The target is a quercetin 2,3-dioxygenase C-terminal cupin domain-containing protein from Xanthocytophaga.

Target sequence: MIVQNKAVIHLAEQRGFLSSEGQKSYVTFNFGEYQNEHRKPFGVLQLWNEEILSAEKSIELTVPQSVEVVLVPLAGLIEYKDSKGTENFISAGQIYVTSLSEGTSYRIINPFEKDETVICLHMWLTRRTTDIADPTEQITFNLDEINQLLPLITATTKPYLCYIGKYDGRVKGEYTLTDNRNGIYVFVITGAFEVQDRLLHAKDALALWETESIDFEALSEGAILLLFEVSGEFPA

Starting minibinder: MSKKAIVKAYKVAAKLFEAGEGVDEKKIRKLFKEAGISDEDINKVWSAYYATGSDTMQALIAAVNSLLN

Backbone model:
């Protein structure tokens, strides 16, 4: 008998939706007033939001526990500011990672004055000890390096790893976990993939655990996926 | 360099990158000027770009970002 891998598909249309004037959030895990018994955190992955901001709009959050905040702009340019005095601009083609202790506030800002919308992926990954700050990191990646996973976050001190890849249509890839006790979260940024025999379109995701590796195939030209390997506790 | 000038420079560079264009300094200087970026700020962008040691649009975008960060 072959034991099948544990998996959950997170469809884009099944995300929660929070909005205010000039700000929209598509939320994957329980956040704010969005509460669903089937959307509990995945290991250390606590928050996965798509933030959509009109010109000059911002969101402000206070972290309820020590977390790694990860920002990936998908369109445009964002400005990050926190209550510790850190300020950065982050563009498409970059990933921004900062460790915040419980009670720290930050803002994600659309710095454009008019008629520009920015779109940013926004994640929290829990961390047991963030009282000694890991340095803020801003890493540039080049998607012209196609048909491979590019390492974005691989520091051994973090409870997660992150990769991004852009693929020609019909090109296959694979990922071997560094620890088979970890989970994998695959999110499609652009196009479509088949991941472990599941069809994912843009903004769909697949959570996998109790596996040693995953395989995938791009189903469209120039498809882009984002992959996290995460530690923590997973469903039995 | 002002935050407003940085955002204008980013918008110009990002449009060229999305169009698959390469780095043409004369053309891009003209576009920066048309966007209302001062000659002084344009010169700062190119100084940061040349410090990268790369000739890509990604390097130009990184140079623009570095002027705030």
């Amino acid at each position: 008998m072959i034991v099948q891998n544990k998996a959950v598909i997170h469809l884009a249309e099944q995300r929660g939706f929070l909005s205010s004037e000039g700000q929209k959030s598509y939320v994957t895990f329980n956040f704010g007033e969005y509460q669903n018994e089937h959307r509990k955190p995945f290991g250390v992955l606590q928050l996965w939001n798509e933030e959509i901001l009109s010109a000059e709009k911002s969101i402000e959050l206070t972290v309820p526990q020590s977390v790694e905040v990860v920002l990936v702009p998908l369109a445009g340019l964002i400005e990050y500011k926190d209550s510790k005095g850190t300020e950065n601009f982050i563009s498409a083609g970059q990933i921004y990672v900062t460790s915040l202790s419980e009670g720290t506030s930050y803002r994600i800002i659309n710095p454009f004055e008019k008629d520009e919308t920015v779109i940013c992926l926004h994640m929290w990954l829990t961390r047991r000890t963030t009282d000694i700050a890991d340095p803020t990191e801003q890493i540039t990646f080049n998607l012209d390096e196609i048909n491979q996973l590019l390492p974005l976050i691989t520091a051994t001190t973090k409870p997660y790893l992150c990769y991004i890849g852009k693929y020609d249509g019909r090109v296959k890839g694979e990922y071997t976990l560094t620890d088979n006790r970890n989970g994998i979260y695959v999110f499609v940024i652009t196009g479509a993939f088949e991941v472990q025999d599941r069809l994912l379109h843009a903004k769909d995701a697949l959570a996998l655990w109790e596996t040693e590796s995953i395989d995938f195939e791009a189903l469209s030209e120039g498809a882009i996926l984002l992959l996290f390997e995460v530690s923590g506790e997973f469903p039995a | 360099m002002s935050k407003k000038a940085i955002v204008k420079a980013y918008k110009v560079a990002a449009k060229l990158f999305e169009a698959g264009e390469g780095v043409d300094e004369k053309k891009i200087r003209k576009l920066f000027k048309e966007a209302g970026i001062s000659d002084e700020d344009i010169n700062k962008v190119w100084s940061a770009y040349y410090a990268t040691g790369s000739d890509t649009m990604q390097a130009l975008i990184a140079a623009v970002n570095s002027l705030l960060n």

Every structure and binding effect described here is predicted by computation, and none is measured.

The first variant puts aspartate in place of Tyr10 and arginine in place of Lys11, both in the binder's helix 1, and is predicted to bind more weakly than the starting design. Tyr10 hydrogen-bonds to the backbone of target Gly76 and rests against Leu77, Ser91 and Phe112, while Lys11 forms a salt bridge with target Glu116. The variant has no reliable pose. A charge probably suits the tyrosine's largely nonpolar site poorly, though neither mutation is isolated. The starting design remains the baseline.

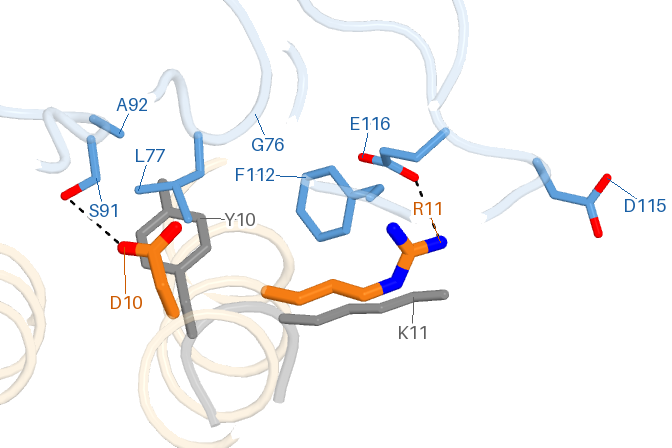
Aspartate in place of Tyr10 and arginine in place of Lys11, with old side chains gray, new ones orange, and target residues, including Leu77, Phe112 and Glu116, blue. These views use one predicted model apiece and draw its polar contacts as dashes; the text goes by what most predictions agree on, which may be fewer bonds.

Histidine in place of Lys4, together with tyrosine in place of Val7, is expected to hurt. In the baseline, these helix 1 residues supply a salt bridge to target Glu113 and nonpolar contact with target Phe89, Pro111 and Phe112. Mostly neutral histidine may lose the charge pairing, and tyrosine may crowd the valine's space, but the variant's placement is too uncertain to tell.

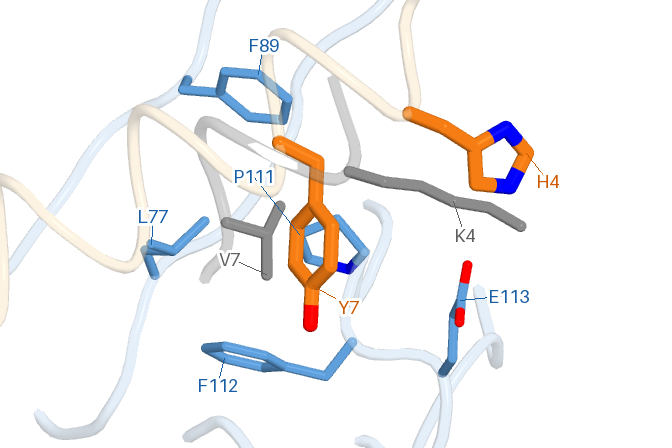
Histidine in place of Lys4 and tyrosine in place of Val7, near target Phe89, Phe112 and Glu113.

Arginine in place of Tyr10, on its own, is predicted to weaken binding. No dependable pose emerges. The likely difficulty is that a flexible, charged side chain replaces a ring that covered target Leu77 and Phe112.

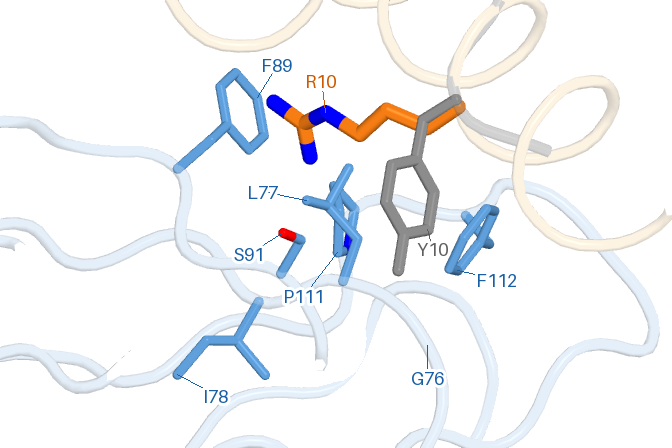
Arginine in place of Tyr10, overlaid on the baseline pose beside target Gly76, Leu77 and Phe112.

With serine in place of Val7, the design comes out behind in the prediction. Its position on the target becomes uncertain. Serine is smaller and more polar than valine, so it plausibly leaves the hydrophobic surface of target Phe89, Pro111 and Phe112 poorly covered.

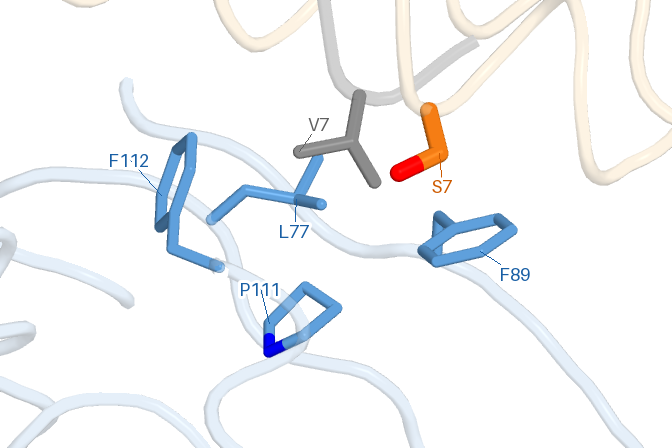
Serine in place of Val7, near target Phe89, Pro111 and Phe112.

Methionine in place of Tyr10, combined with histidine in place of Asn69 at the binder's C-terminus, leaves predicted binding about the same. Of the tyrosine's partners, methionine keeps only target Leu77. His69 touches target Glu87 and hydrogen-bonds to its backbone, whereas Asn69 bonded to Asn88 and the Phe89 backbone. The pose shifts: binder Ile6 meets target Phe89, binder Phe17 reaches target Ala92 and Gly93, and binder Asn65 loses its hydrogen bond to target Ser91. These gains may offset the losses, and the baseline is unchanged.

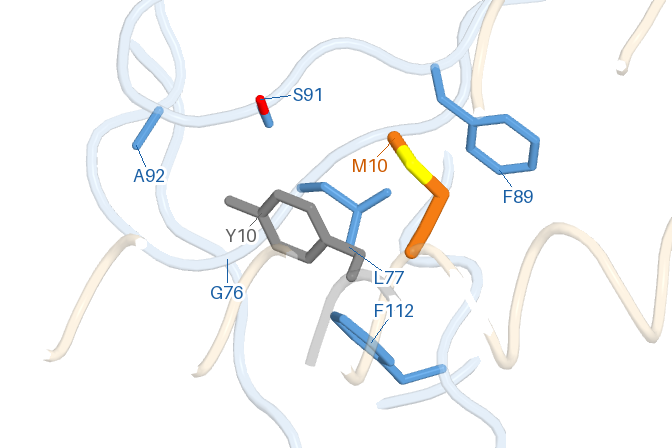
Methionine in place of Tyr10, with target Gly76, Leu77 and Phe112.

A variant with leucine in place of Tyr10 and tryptophan in place of Asn65, in helix 4, is predicted to bind more weakly. Leucine cannot reproduce the tyrosine's hydrogen bond to target Gly76, and tryptophan may be too bulky where asparagine bonded to target Ser91. Without a trustworthy pose, either could be responsible.

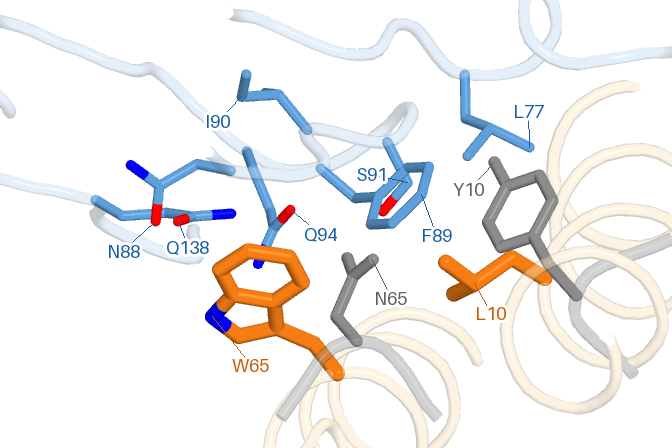
Leucine in place of Tyr10 and tryptophan in place of Asn65, near target Leu77, Phe89 and Ser91.

Tyrosine in place of Lys11 makes little difference to predicted binding. The salt bridge to target Glu116 gives way to ring contacts with Glu116 and Phe112. Binder Val7 and Leu68 gain contact with target Leu77, while binder Lys3 loses both its salt bridge to target Glu79 and its proximity to the like-charged Lys81. The exchange appears roughly even, and the baseline keeps Lys11.

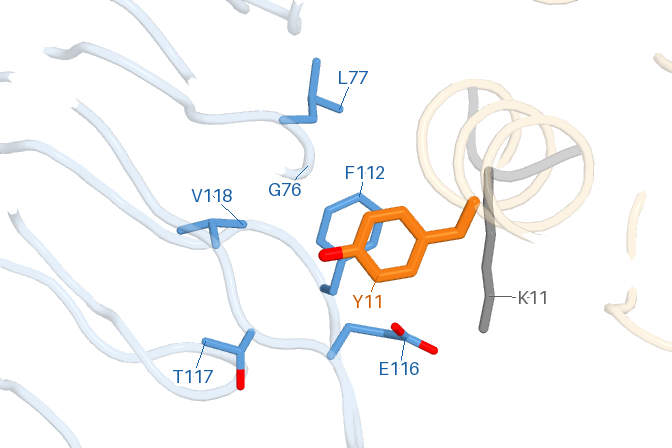
Tyrosine in place of Lys11, beside target Phe112 and Glu116.

Leucine in place of Lys3 and threonine in place of Asn69 are together expected to hurt. Lys3, near the start of helix 1, forms salt bridges with target Glu79 and Glu87 and leans on Phe89. Leucine cannot pair with those acids, and threonine may miss the asparagine's hydrogen bonds to target Asn88 and Phe89. Both explanations are tentative, since the model cannot place this variant with confidence.

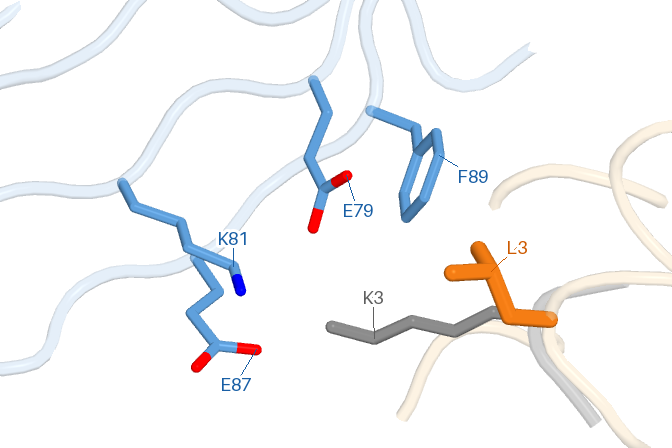
Leucine in place of Lys3, near target Glu79, Glu87 and Phe89.

The design with glutamate in place of Lys3 and arginine in place of Lys11 comes out behind in the prediction. It finds no convincing pose. Arginine preserves the charge facing target Glu116, whereas glutamate reverses the charge facing target Glu79 and Glu87. Repulsion at position 3 is a reasonable suspect, although arginine is never tested alone at position 11.

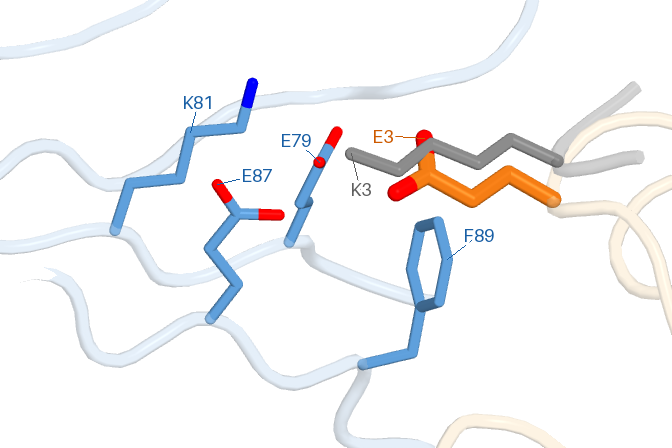
Glutamate in place of Lys3, with target Glu79, Lys81 and Glu87.

Pairing arginine in place of Tyr10 with phenylalanine in place of Leu68 is predicted to weaken binding. Leu68, in the binder's C-terminal tail, lies against target Phe89, but the variant's pose is too doubtful to show what a ring does there. Arg10 is already unfavorable alone, so this says little about Phe68.

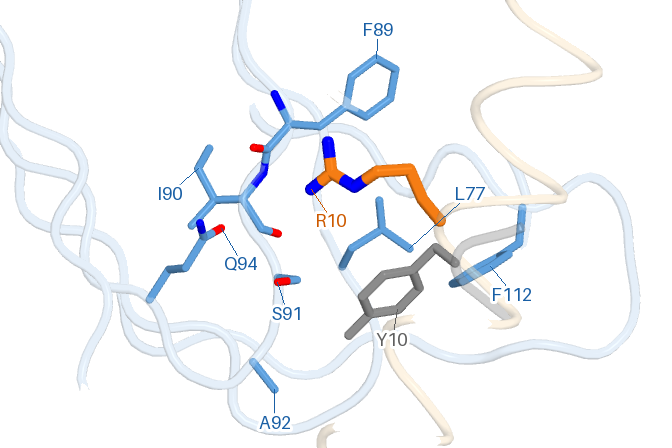
Arginine in place of Tyr10, among target Leu77, Phe89 and Phe112.

With tyrosine in place of Lys3 and threonine in place of Asn69, the binder is predicted to bind more weakly. Again there is no secure placement. Tyrosine lacks the charge that pairs with target Glu79 and Glu87, but the accompanying loss of Asn69 prevents a clean attribution.

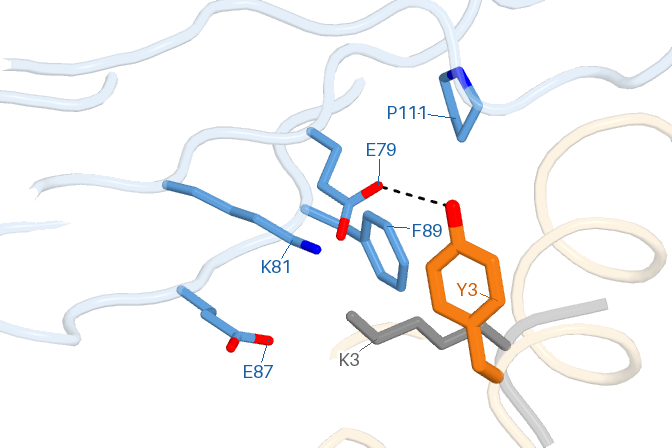
Tyrosine in place of Lys3, near target Glu79, Glu87 and Phe89.

Valine in place of Asn65 is predicted to bind far more tightly. This helix 4 position trades its hydrogen bond to target Ser91 for hydrophobic contact with Leu77 and Phe89. A compact nonpolar side chain probably covers these residues without the cost of stripping water from an amide. Elsewhere, binder Lys3, Ile6 and Ala62 settle against target Glu79, Phe89 and Thr140, respectively. Binder Lys11 loses its salt bridge to target Glu116, and binder Asn69 no longer rests on target Asn88. This variant becomes the baseline.

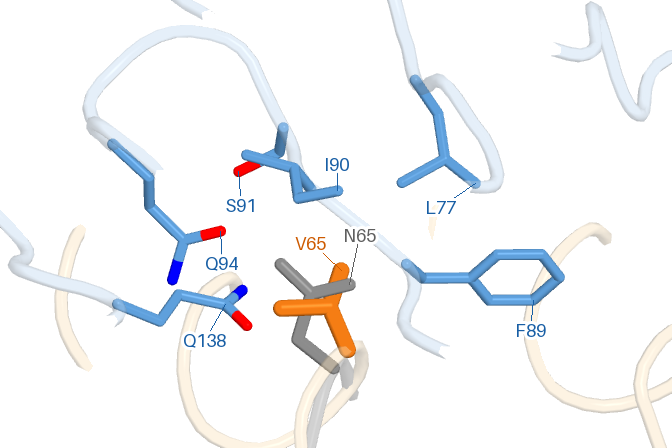
Valine in place of Asn65, with target Leu77, Phe89 and Ser91.

Tyrosine in place of Asn69 is expected neither to help nor to hurt appreciably. In the new baseline, Asn69 only grazes target Glu87, and tyrosine makes no lasting contact. The chain end seems to contribute little here, and Asn69 stays.

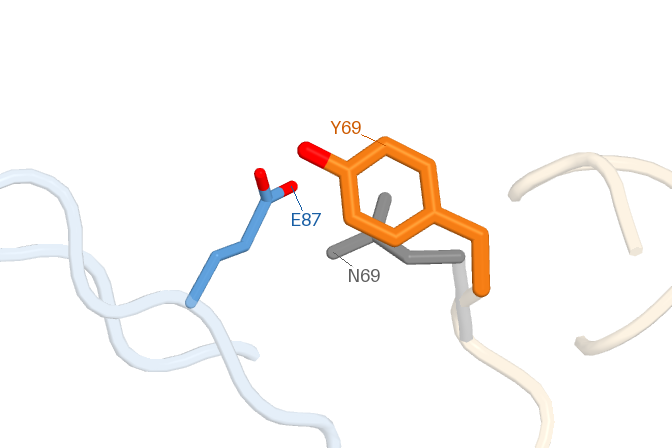
Tyrosine in place of Asn69, with target Glu87.

Phenylalanine in place of Lys3 comes out far behind in the prediction. The ring contacts target Phe89 and Pro111 but gives up the salt bridges to Glu79 and Glu87. Binder Lys4 also loses its salt bridge to target Glu113, and binder Ile6 and Leu68 lose contact with target Phe89 and Glu87, respectively. Renewed contacts from binder Lys11 and Asn69 do not compensate. This single mutation suggests that the positive charge matters more than extra nonpolar surface, consistent with every other replacement of Lys3.

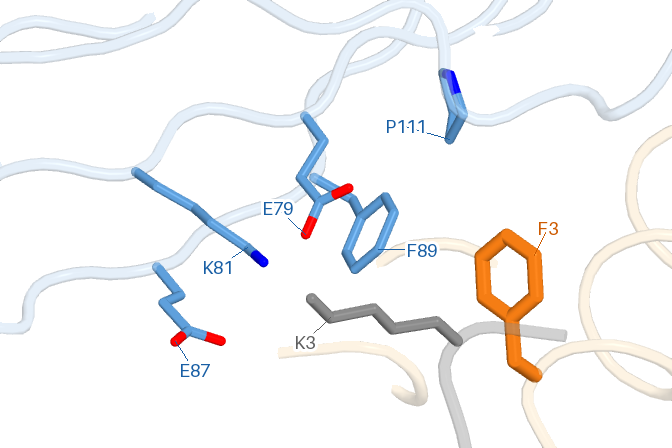
Phenylalanine in place of Lys3, near target Glu79, Glu87, Phe89 and Pro111.

Glycine in place of Ala62 and serine in place of Val65, both in helix 4, are predicted to weaken binding. Where alanine sat against target Thr140, glycine only brushes the surface. Serine keeps contact with target Phe89 and hydrogen-bonds to Gln94 and Gln138, but loses Leu77. The salt bridge from binder Lys4 to target Glu113 also disappears. The new hydrogen bonds apparently do not repay these losses, and glycine may loosen the helix as well.

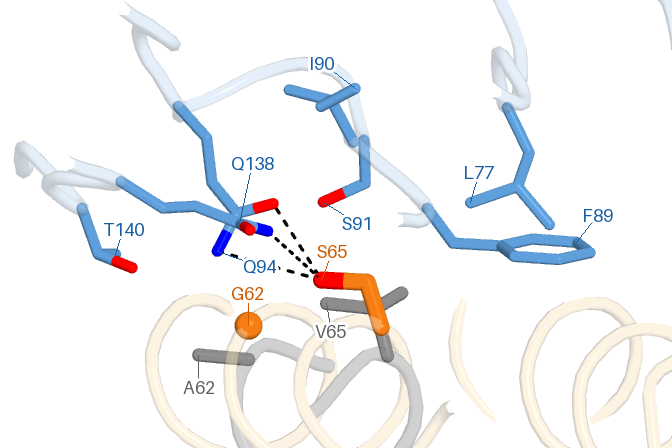
Glycine in place of Ala62 and serine in place of Val65, near target Leu77, Gln94, Gln138 and Thr140.

Proline in place of Lys15, along with methionine in place of Gln58, is expected to help. Position 15, in helix 1, has no persistent target contact with either residue. In helix 4, Gln58 hydrogen-bonds to target Asn142, whereas methionine lies against Gly93 and Thr140. That nonpolar contact could explain the gain, but proline may alter the helix, and neither mutation is tested alone. Both are carried into the baseline.

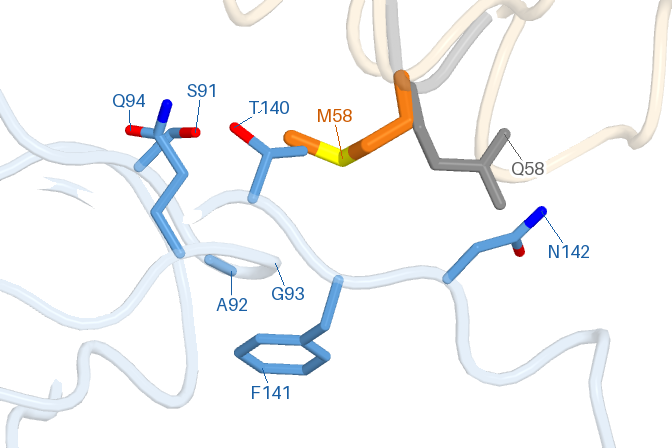
Methionine in place of Gln58, with target Gly93, Thr140 and Asn142.

Asparagine in place of Leu68 comes out about level in the prediction. Leucine touches target Glu87, Asn88 and Phe89. Asparagine retains Phe89 and hydrogen-bonds to the Glu87 backbone, while binder Tyr10 gains contact with target Ser91. This tail position seems to accept either chemistry, and the baseline keeps leucine.

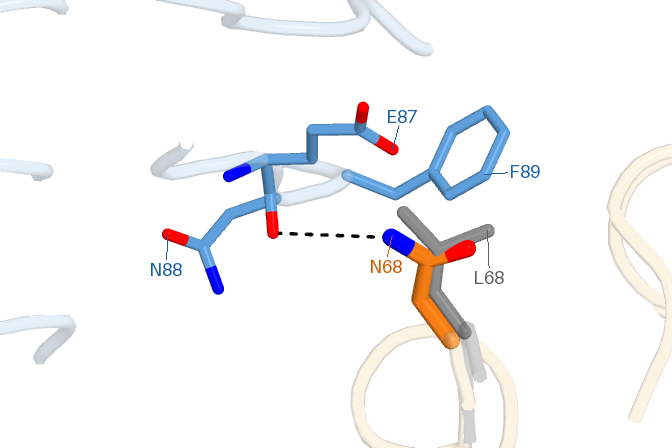
Asparagine in place of Leu68, beside target Glu87, Asn88 and Phe89.

A variant carrying aspartate in place of Lys4 and alanine in place of Thr56 is predicted to bind more weakly. The salt bridge to target Glu113 is replaced by two negative charges close together. Binder loop position 56 makes only glancing contact with target Asn142 either way, so repulsion is the likelier cause, though it is not isolated.

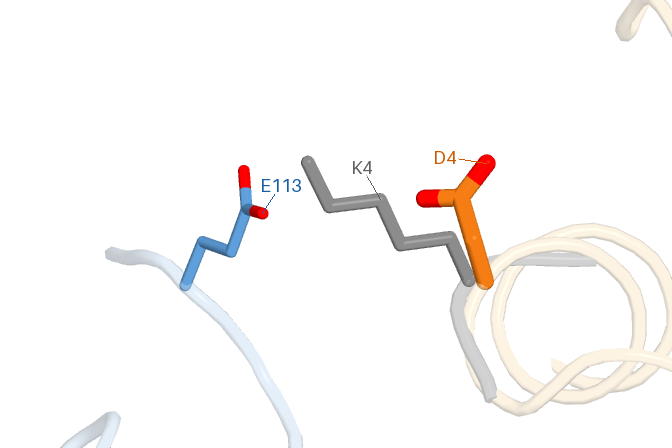
Aspartate in place of Lys4, with target Glu113.

The best design overall has proline in place of Lys15, methionine in place of Gln58 and valine in place of Asn65. It is predicted to bind far more tightly than the starting design, with a confidently modelled interface.

Final sequence: MSKKAIVKAYKVAAPLFEAGEGVDEKKIRKLFKEAGISDEDINKVWSAYYATGSDTMMALIAAVVSLLN

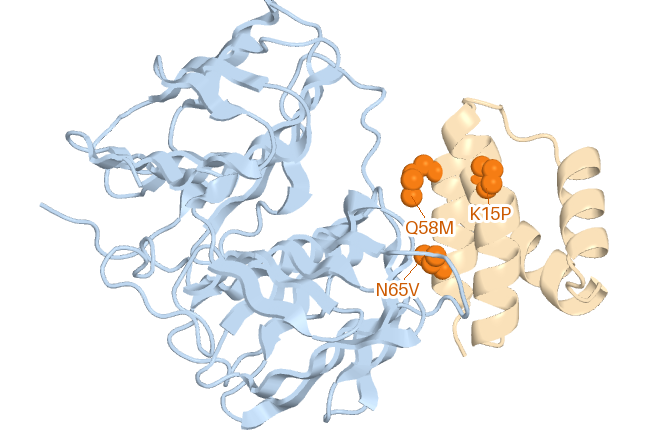
The final complex, with the target pale blue, the binder pale orange and the side chains that differ from the start as orange spheres.

The predictions favor a binder that covers the target's hydrophobic Leu77, Phe89, Pro111 and Phe112 and sets positive charges beside the neighboring acids. On helix 1, that means Ile6 and Val7 for nonpolar contact, and Tyr10 for both ring contact and a hydrogen bond to the target's Gly76 backbone. Methionine is tolerated at position 10 in a shifted pose alongside His69. Binder Lys3 pairs with target Glu79 and Glu87, and binder Lys4 with target Glu113.

On helix 4, the clearest predicted gain comes from compact, hydrophobic Val65 against target Leu77 and Phe89. Binder Ala62 and Met58 extend the contact toward target Thr140, although the evidence for Met58 is shared with Pro15. Binder positions 11, 68 and 69 appear more permissive.

The predictions argue against removing the positive charge at position 3, or introducing serine at 7 or arginine at 10. With less certainty, because the mutations come in pairs, they also disfavor aspartate at 4 or 10, bulky rings at 7 or 65, and glycine at 62 combined with serine at 65.